# Reading a designed binder for chorismate mutase, one substitution at a time

The target is bacterial chorismate mutase, and the binder is a minibinder of 82 residues.

Target sequence: MDNIDDVRHRIDSIDDELLRLFNERARLAVQIGELKKALGLPIHIPSREEQILMRVQRDNPGPLSPEAIARLYQQLIEESRNLEDVEDPAKSDGSGAAP

Starting design of the binder: SQEARELKAELKQLYRARRVQKRKMRAIERSGSGSAAARRKYRKARSLLKVARNFIRDTRAQYREVRREDRAAARGGGRNNQ

Predicted starting complex, target first:
Amino acid sequence: MDNIDDVRHRIDSIDDELLRLFNERARLAVQIGELKKALGLPIHIPSREEQILMRVQRDNPGPLSPEAIARLYQQLIEESRNLEDVEDPAKSDGSGAAP
Amino acid sequence: SQEARELKAELKQLYRARRVQKRKMRAIERSGSGSAAARRKYRKARSLLKVARNFIRDTRAQYREVRREDRAAARGGGRNNQ
């Protein structure tokens, strides 16, 4: 069962899941940031971001290198930070996106 | 370790945030107001107090885990050759 169509279908399915999971992660990060903001706490806490990066590198089974995983997660963290730093883009979008 | 120190500093900020919410609740109680606005502010402060407590619990658990790892590394430092 190793034809190229099966592999491509599996990759497409994985990409669909990745898109969903990336955006779900971003929504949760924004929610945590809003709770911290309401408490008067800094939204960006370097020790937590460093722990995420250390954990994903440590627990990385491969074949992606730990350095590749670190770069990917650094970008995820930065994009979530950008959502928090840019005033609610969803506020300017009257569509009422989620839940 | 530096991780342990930063988690400890985060805990201090969380304890401060918890205190702020407790003070808001006390101020509303002292005002004696039963208005809908006062009740909403009280419920919000109570909810945020619960959130702060949850953050404290999770951060303390992370701190304990990091301290456990630091202690294991110190005991096994000669064994963890690369």

Every structure and every effect described here is computed by a model rather than measured, so treat each as likely but unverified.

## E to R at position 6, E to G at position 10, L to F at position 48, Q to H at position 62

The first variant makes these four substitutions together in the starting design, and it is predicted to strongly destabilize the complex. In the starting design, the binder's E6 and E10 sit on helix 1, against the target's S47 and I45, with E6 also near the like-charged E50. On helix 2, L48 rests on the target's A38 and L39, while Q62 lies at the edge of R48 and Q51. The model finds no reliable placement for the variant, so its new contacts are unknown. Glycine, which loosens helices and has no side chain to offer I45, may be part of the trouble, but the four effects can't be separated. The starting design remains the working design.

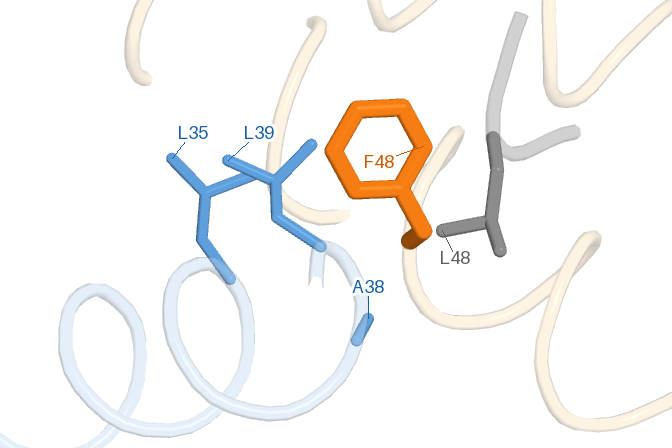
The L to F substitution at position 48, with the old side chain in gray, the new one in orange and the target's L35, A38 and L39 in blue. Throughout, dashed lines are the polar contacts of just the one model drawn; the text counts only contacts that most of the models share.

## L to I at position 48

This variant changes only L48, from leucine to isoleucine, and it falls far behind in the prediction. L48 is the helix 2 residue that lies against the target's A38 and L39. Isoleucine is just as greasy and the same size, but it branches closer to the backbone. No trustworthy pose emerges, so the reason is an inference: shape, and not only greasiness, seems to matter here. The working design keeps L48.

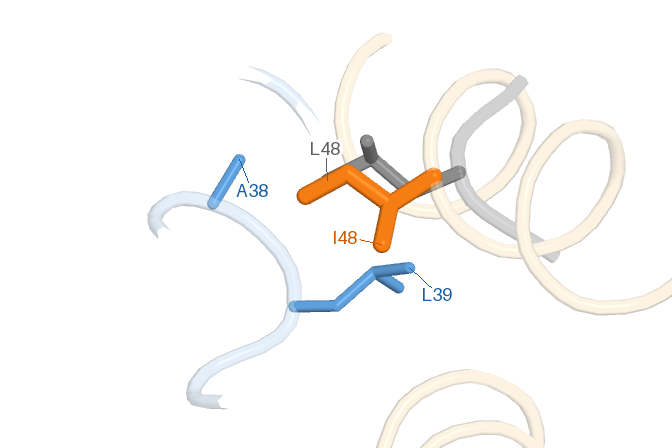
The L to I substitution at position 48, laid onto the earlier design's pose beside the target's A38 and L39.

## L to F at position 14, F to M at position 55

Two greasy residues change here, and the pair is expected to hurt binding. In the working design, the binder's L14 on helix 1 covers the target's L41, and F55 on helix 2 spreads over the target's I32, L35, K36 and L39. Methionine is slimmer than phenylalanine and has no ring, so some of that broad cover may be lost. The variant's own contacts can't be read with confidence, however, and the pair doesn't show which change does the harm. Neither is carried forward.

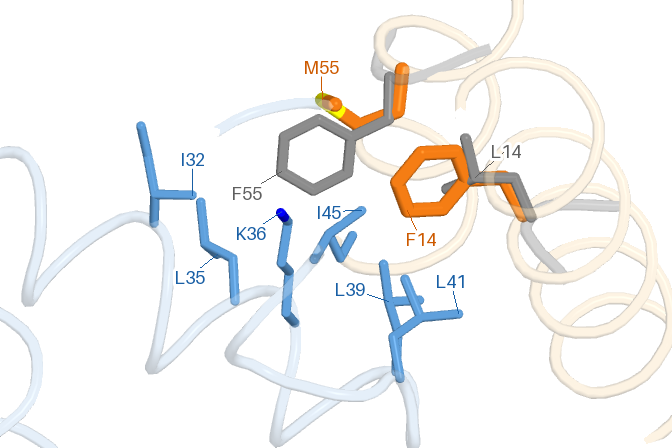
The F to M substitution at position 55 and L to F at position 14, laid onto the earlier design's pose with the target's I32, L35, K36, L39, L41 and I45.

## V to L at position 51

Exchanging V51 for leucine is predicted to destabilize the complex. V51 sits on helix 2 and touches the target's L35. Leucine is also greasy but longer, so the likely objection is size: the space between the helix and the target may not have room for it. The model gives no dependable view of the new side chain, which leaves this as a guess. V51 stays in the working design.

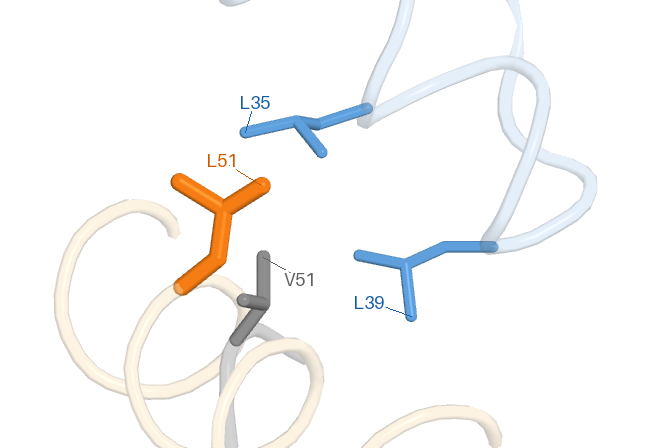
The V to L substitution at position 51, near the target's L35 and L39.

## F to N at position 55, E to R at position 69

This double variant on helix 2 is predicted to be very harmful. In the working design, F55 covers the target's I32, L35, K36 and L39, and E69 forms a salt bridge with the target's R58. Asparagine is small and polar, a poor partner for that greasy patch, while arginine at 69 would set positive charge against positive charge. Either could explain the drop, but the variant's pose is too uncertain to decide. Both substitutions are dropped.

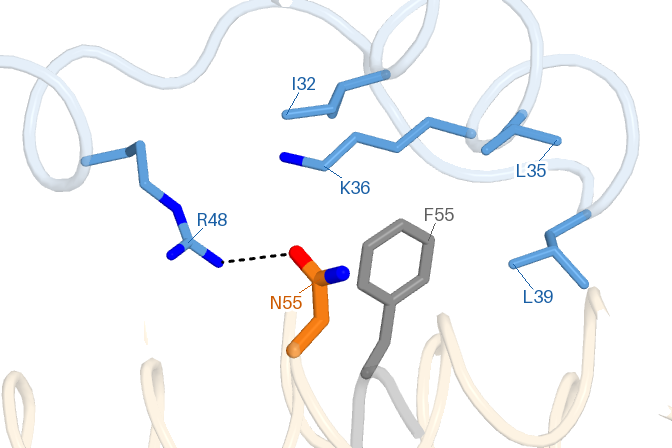
The F to N substitution at position 55, with the target's I32, L35, K36, L39 and R48.

## E to P at position 3, L to A at position 7, F to M at position 55, Q to F at position 62

These four substitutions, taken together, are predicted to stabilize the complex. On helix 1, P3 now rests on the target's E50, where E3 only skirted Q51 and M54, and A7 stays at the margin of S47. On helix 2, M55 gives up the four contacts of F55 and meets the target's L41 instead. The largest gain in contact is at 62: Q62 hardly reached the target, whereas F62 lies against S47, E50, Q51 and M54. Nearby, the binder's E10 gains hydrogen bonds to S47, to both its side chain and its backbone, and E6 shifts from S47 to P46. A broad aromatic ring at 62 plausibly helps, though the credit belongs to the group. All four enter the working design.

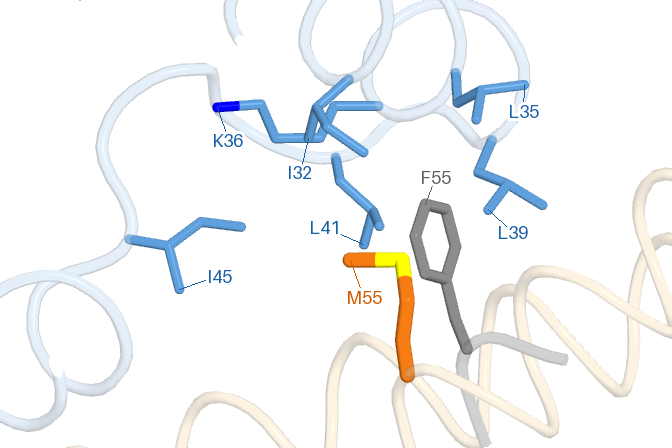
The F to M substitution at position 55, with the target's I32, L35, K36, L39, L41 and I45.

## A to T at position 17

With threonine in place of A17, the variant comes out behind in the prediction. A17 is a helix 1 residue set against the target's L39, and T17 keeps that contact. What disappears is the contact between the binder's neighboring Q21 and the same L39. Threonine is bulkier than alanine and brings a polar hydroxyl to a greasy neighbor, which may be enough to disturb the fit. The working design retains A17.

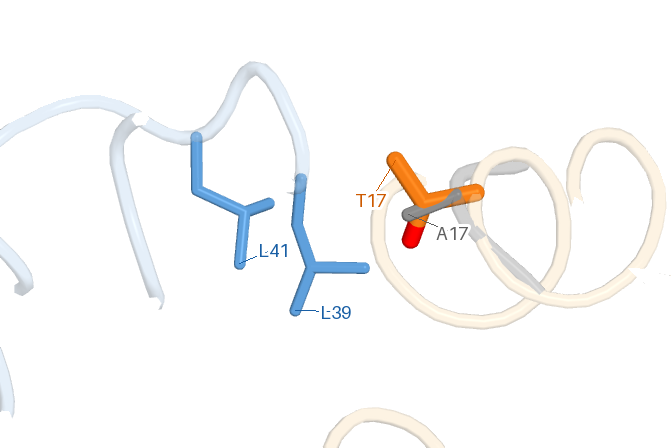
The A to T substitution at position 17, beside the target's L39 and L41.

## A to W at position 52

Putting tryptophan at position 52 is predicted to destabilize the complex strongly. A52 is on helix 2, with its small side chain against the target's L39. Tryptophan is the largest side chain of all, and the simplest inference is that it doesn't fit where alanine did. The model can't place it convincingly, so no replacement contacts can be described. A52 remains.

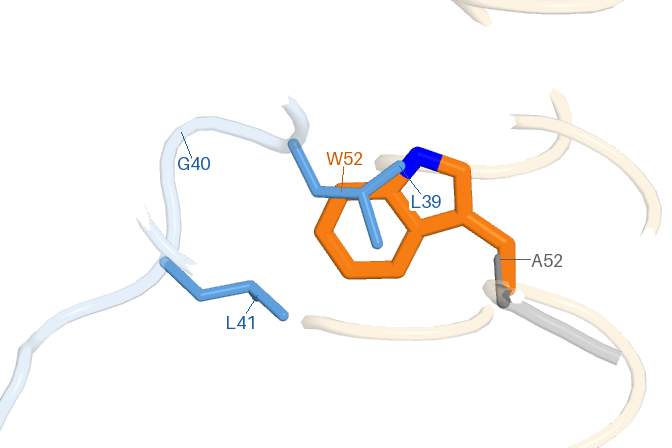
The A to W substitution at position 52, laid onto the earlier design's pose near the target's L39, G40 and L41.

## E to D at position 10

Shortening E10 to aspartate is predicted to be helpful. On helix 1, E10 touches the target's I45 and S47 and makes hydrogen bonds to the side chain and backbone of S47. D10 does all of this too: the negative charge is kept on a shorter side chain. The only other difference is that the binder's E6 again comes near the like-charged E50, which should not be a benefit. The contacts therefore don't explain the gain. D10 joins the working design.

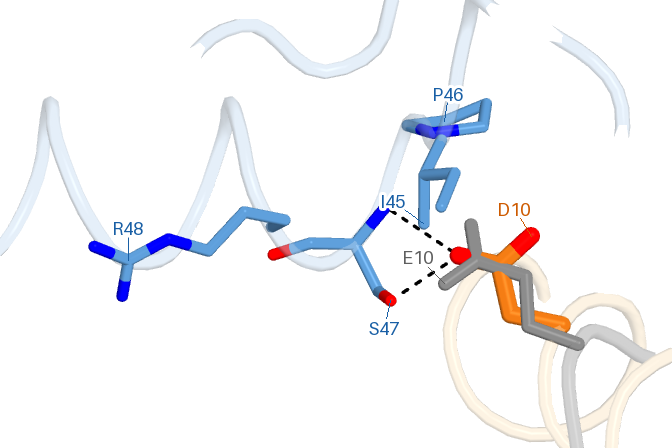
The E to D substitution at position 10, with the target's I45, P46, S47 and R48.

## L to Y at position 48, E to L at position 69

This pair on helix 2 is expected to hurt. L48 in the working design lies on the target's A38 and L39; Y48 still meets A38 but trades L39 for L35. At 69, both the old glutamate and the new leucine come only marginally close to the target's M54. Tyrosine's larger, partly polar side chain may suit this greasy spot less well, though the change at 69 could contribute. The working design is unchanged.

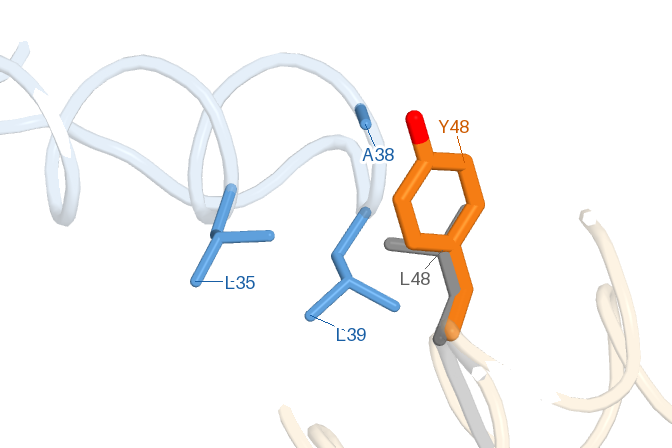
The L to Y substitution at position 48, with the target's L35, A38 and L39.

## L to F at position 14, E to R at position 29

Here the variant comes out ahead in the prediction. L14 touches the target's L41 from helix 1, and F14 touches both L41 and I45. Position 29, also on helix 1, has no steady contact with the target before or after. The binder's A52 loses its contact with L39 along the way. A larger aromatic side chain reaching a second greasy residue is a reasonable explanation, but the two substitutions were not tested apart. Both are carried forward.

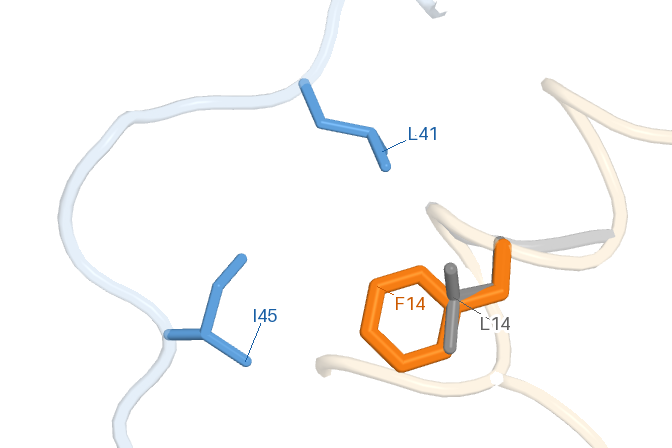
The L to F substitution at position 14, beside the target's L41 and I45.

## L to K at position 48

Lysine at position 48 is predicted to be harmful. K48 still lies against the target's A38 and L39, just as L48 does, while the binder's Q21 loses its hold on L39. Contact alone is evidently not enough: a positive charge pressed against greasy neighbors gives up favorable surroundings in water, and that is the probable cost. L48 stays.

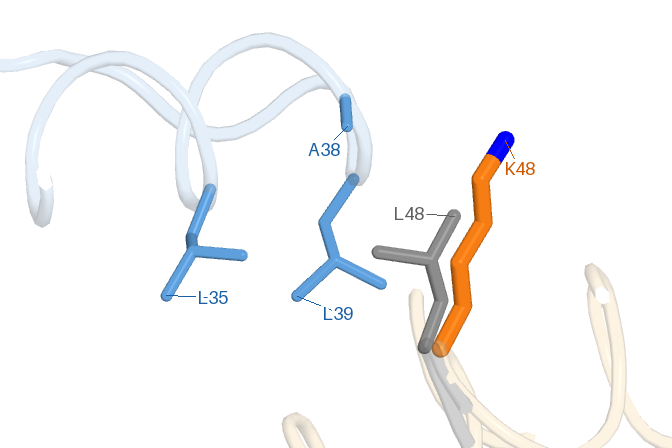
The L to K substitution at position 48, with the target's L35, A38 and L39.

## D to T at position 10

Replacing D10 with threonine is predicted to destabilize the complex by a wide margin. D10 holds the target's S47 with hydrogen bonds to its side chain and backbone. T10 still touches S47, but both hydrogen bonds are gone, and the binder's F62 also loses its contact with S47. Threonine has no negative charge, so the lost acid is the likely cause. The working design keeps D10.

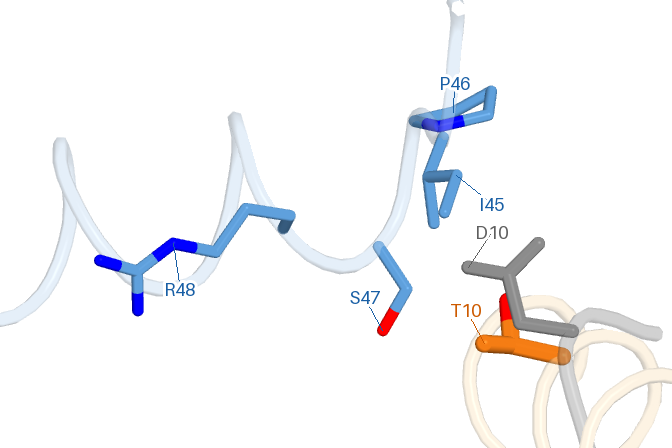
The D to T substitution at position 10, with the target's I45, P46, S47 and R48.

## Q to G at position 13, L to F at position 48

This variant, with one substitution on each helix, is predicted to destabilize the complex. Q13 rests on the target's P42, whereas G13 has no side chain and merely nears L41. F48 keeps the contacts of L48 with A38 and L39 and adds L35. Elsewhere, the binder's D10 picks up I45 and P3 loses E50. Glycine's missing side chain and its flexibility within a helix may weigh more than the extra contact at 48, but the pair leaves that open. Neither substitution is kept.

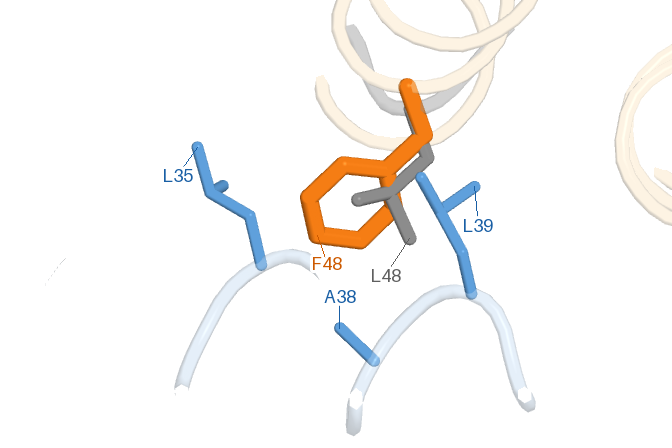
The L to F substitution at position 48, with the target's L35, A38 and L39.

## F to N at position 62

Asparagine in place of F62 is expected to hurt. F62, on helix 2, covers the target's S47, E50, Q51 and M54; N62 keeps only Q51. The substitution is made alone, so the loss belongs to this position. A small polar side chain probably can't replace the broad surface of an aromatic ring. F62 remains in the working design.

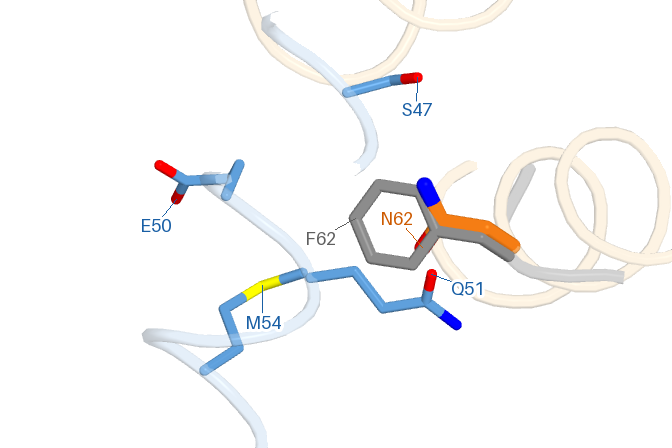
The F to N substitution at position 62, with the target's S47, E50, Q51 and M54.

## A to L at position 7

Returning position 7 to leucine is predicted to be harmful. L7 makes firmer contact with the target's S47 than A7 does, yet the binder's P3 lets go of E50 and F62 lets go of S47. The larger side chain may be crowding its neighbors, so that one contact is bought with two. A7 stays.

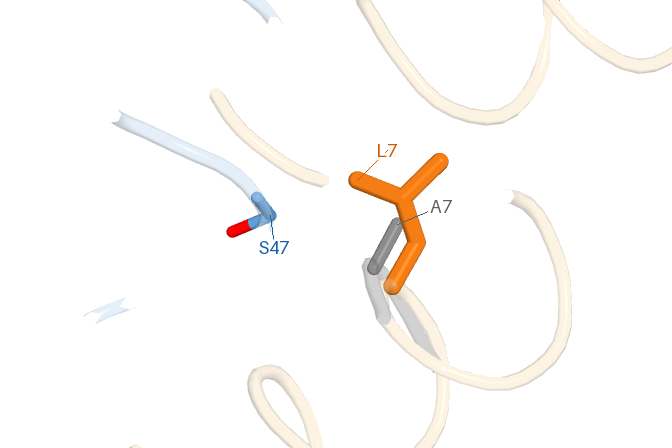
The A to L substitution at position 7, beside the target's S47.

## Q to H at position 13, F to N at position 14, A to F at position 17, V to I at position 51

This fourfold variant falls far behind in the prediction. In the working design, Q13 meets the target's P42, F14 meets L41 and I45, and both A17 and V51 meet L39. The modelled pose is too unsure to show what replaces these contacts. Polar asparagine at 14 and bulky phenylalanine at 17 both look unsuited to greasy, close-fitting spots, but no single change can be blamed. All four are left behind.

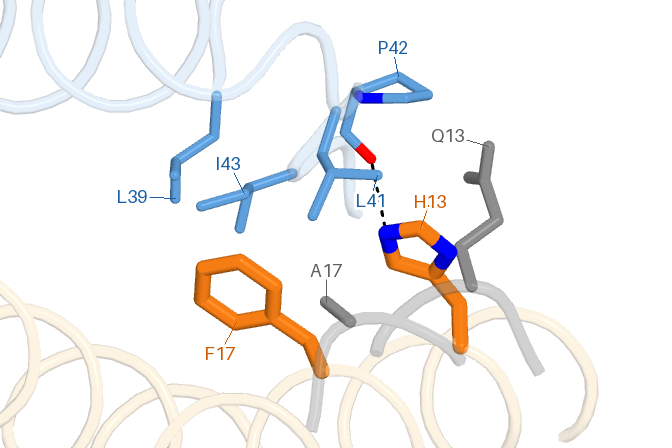
The A to F substitution at position 17 and Q to H at position 13, with the target's L39, L41, P42 and I43.

## L to R at position 48

Arginine at position 48 is predicted to destabilize the complex. R48 of the binder keeps the contact with the target's A38 but loses L39. The probable reason is its charge, which has no use for greasy surroundings. L48 holds its place.

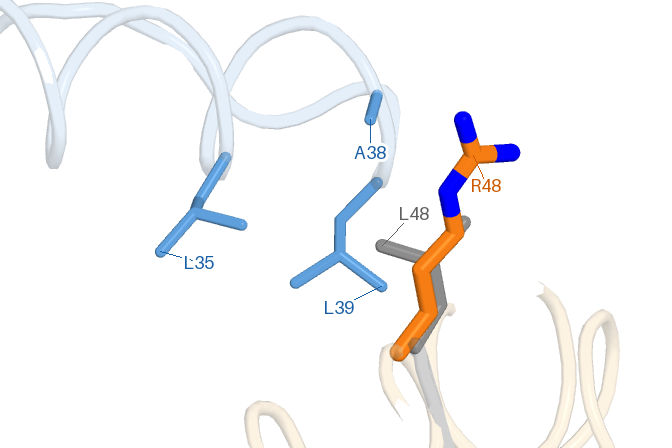
The L to R substitution at position 48, with the target's L35, A38 and L39.

## A to L at position 7, V to L at position 51

Enlarging both residues is predicted to be strongly destabilizing. L7 gains contact with the target's S47, and L51 touches L35 as well as the L39 that V51 already met. Against this, the binder's P3 loses E50 and F62 loses S47, the same losses seen with leucine at 7 alone. Added bulk again seems to cost more than it brings. The working design is not changed.

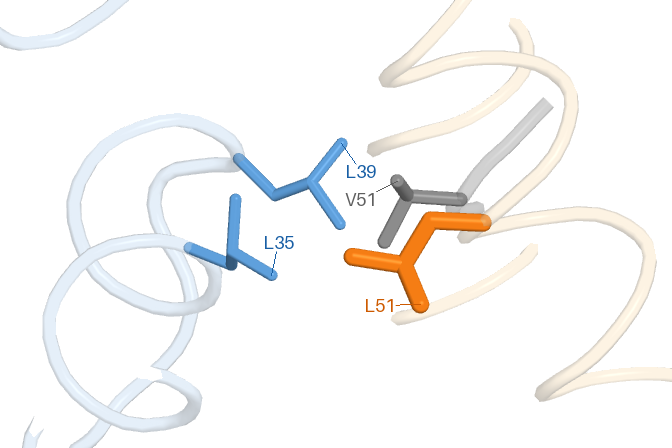
The V to L substitution at position 51, with the target's L35 and L39.

## The final design

The best design overall is the working design carrying P3, A7, D10, F14, R29, M55 and F62. It is predicted to bind far better than the starting design.

Final design of the binder: SQPAREAKADLKQFYRARRVQKRKMRAIRRSGSGSAAARRKYRKARSLLKVARNMIRDTRAFYREVRREDRAAARGGGRNNQ

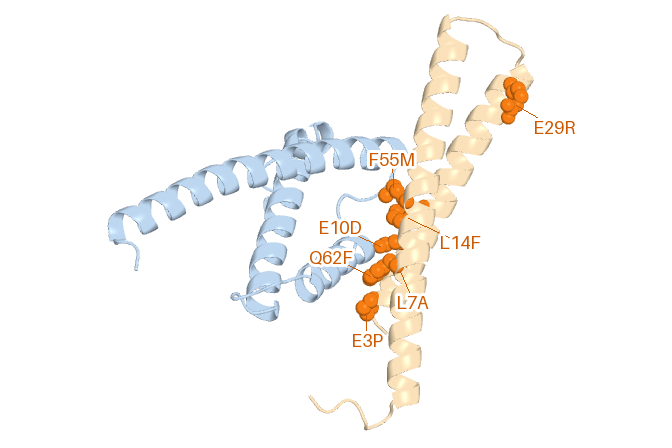
The whole final complex, with the target in pale blue, the binder in pale orange and the side chains that differ from the start shown as orange spheres.

## What this target wants from a binder

The predictions favor a binder whose two helices meet a greasy strip on the target, centered on L39, and a more polar stretch around S47.

Position 48 most clearly wants leucine. Isoleucine, lysine and arginine each come out behind when tried alone, and phenylalanine and tyrosine do so in company. Along the same strip, positions 17, 51 and 52 favor the alanine, valine and alanine already there; threonine at 17, leucine at 51 and tryptophan at 52 are each predicted to be harmful alone.

Near S47, position 10 wants a short acidic side chain: aspartate is favored over glutamate, and far over threonine. Position 62 wants a broad aromatic, since asparagine loses most of its contacts. Position 7 is best kept small, so that P3 and F62 can hold their places.

Other lessons are less certain. Phenylalanine at 14 appears in one favored pair and one unfavored pair, and methionine at 55 in one favored group and one unfavored pair, so their value may depend on context. Proline at 3 was tested only within a group. Q13 touches P42, and E65 forms a salt bridge with R58; keeping both is sensible, though neither is tested alone.

What the predictions advise against is charge at position 48, extra bulk where the helices lie close to the target, and any change at position 10 that gives up the hydrogen bonds to S47. They also caution that adding a contact is no gain if neighboring residues lose theirs.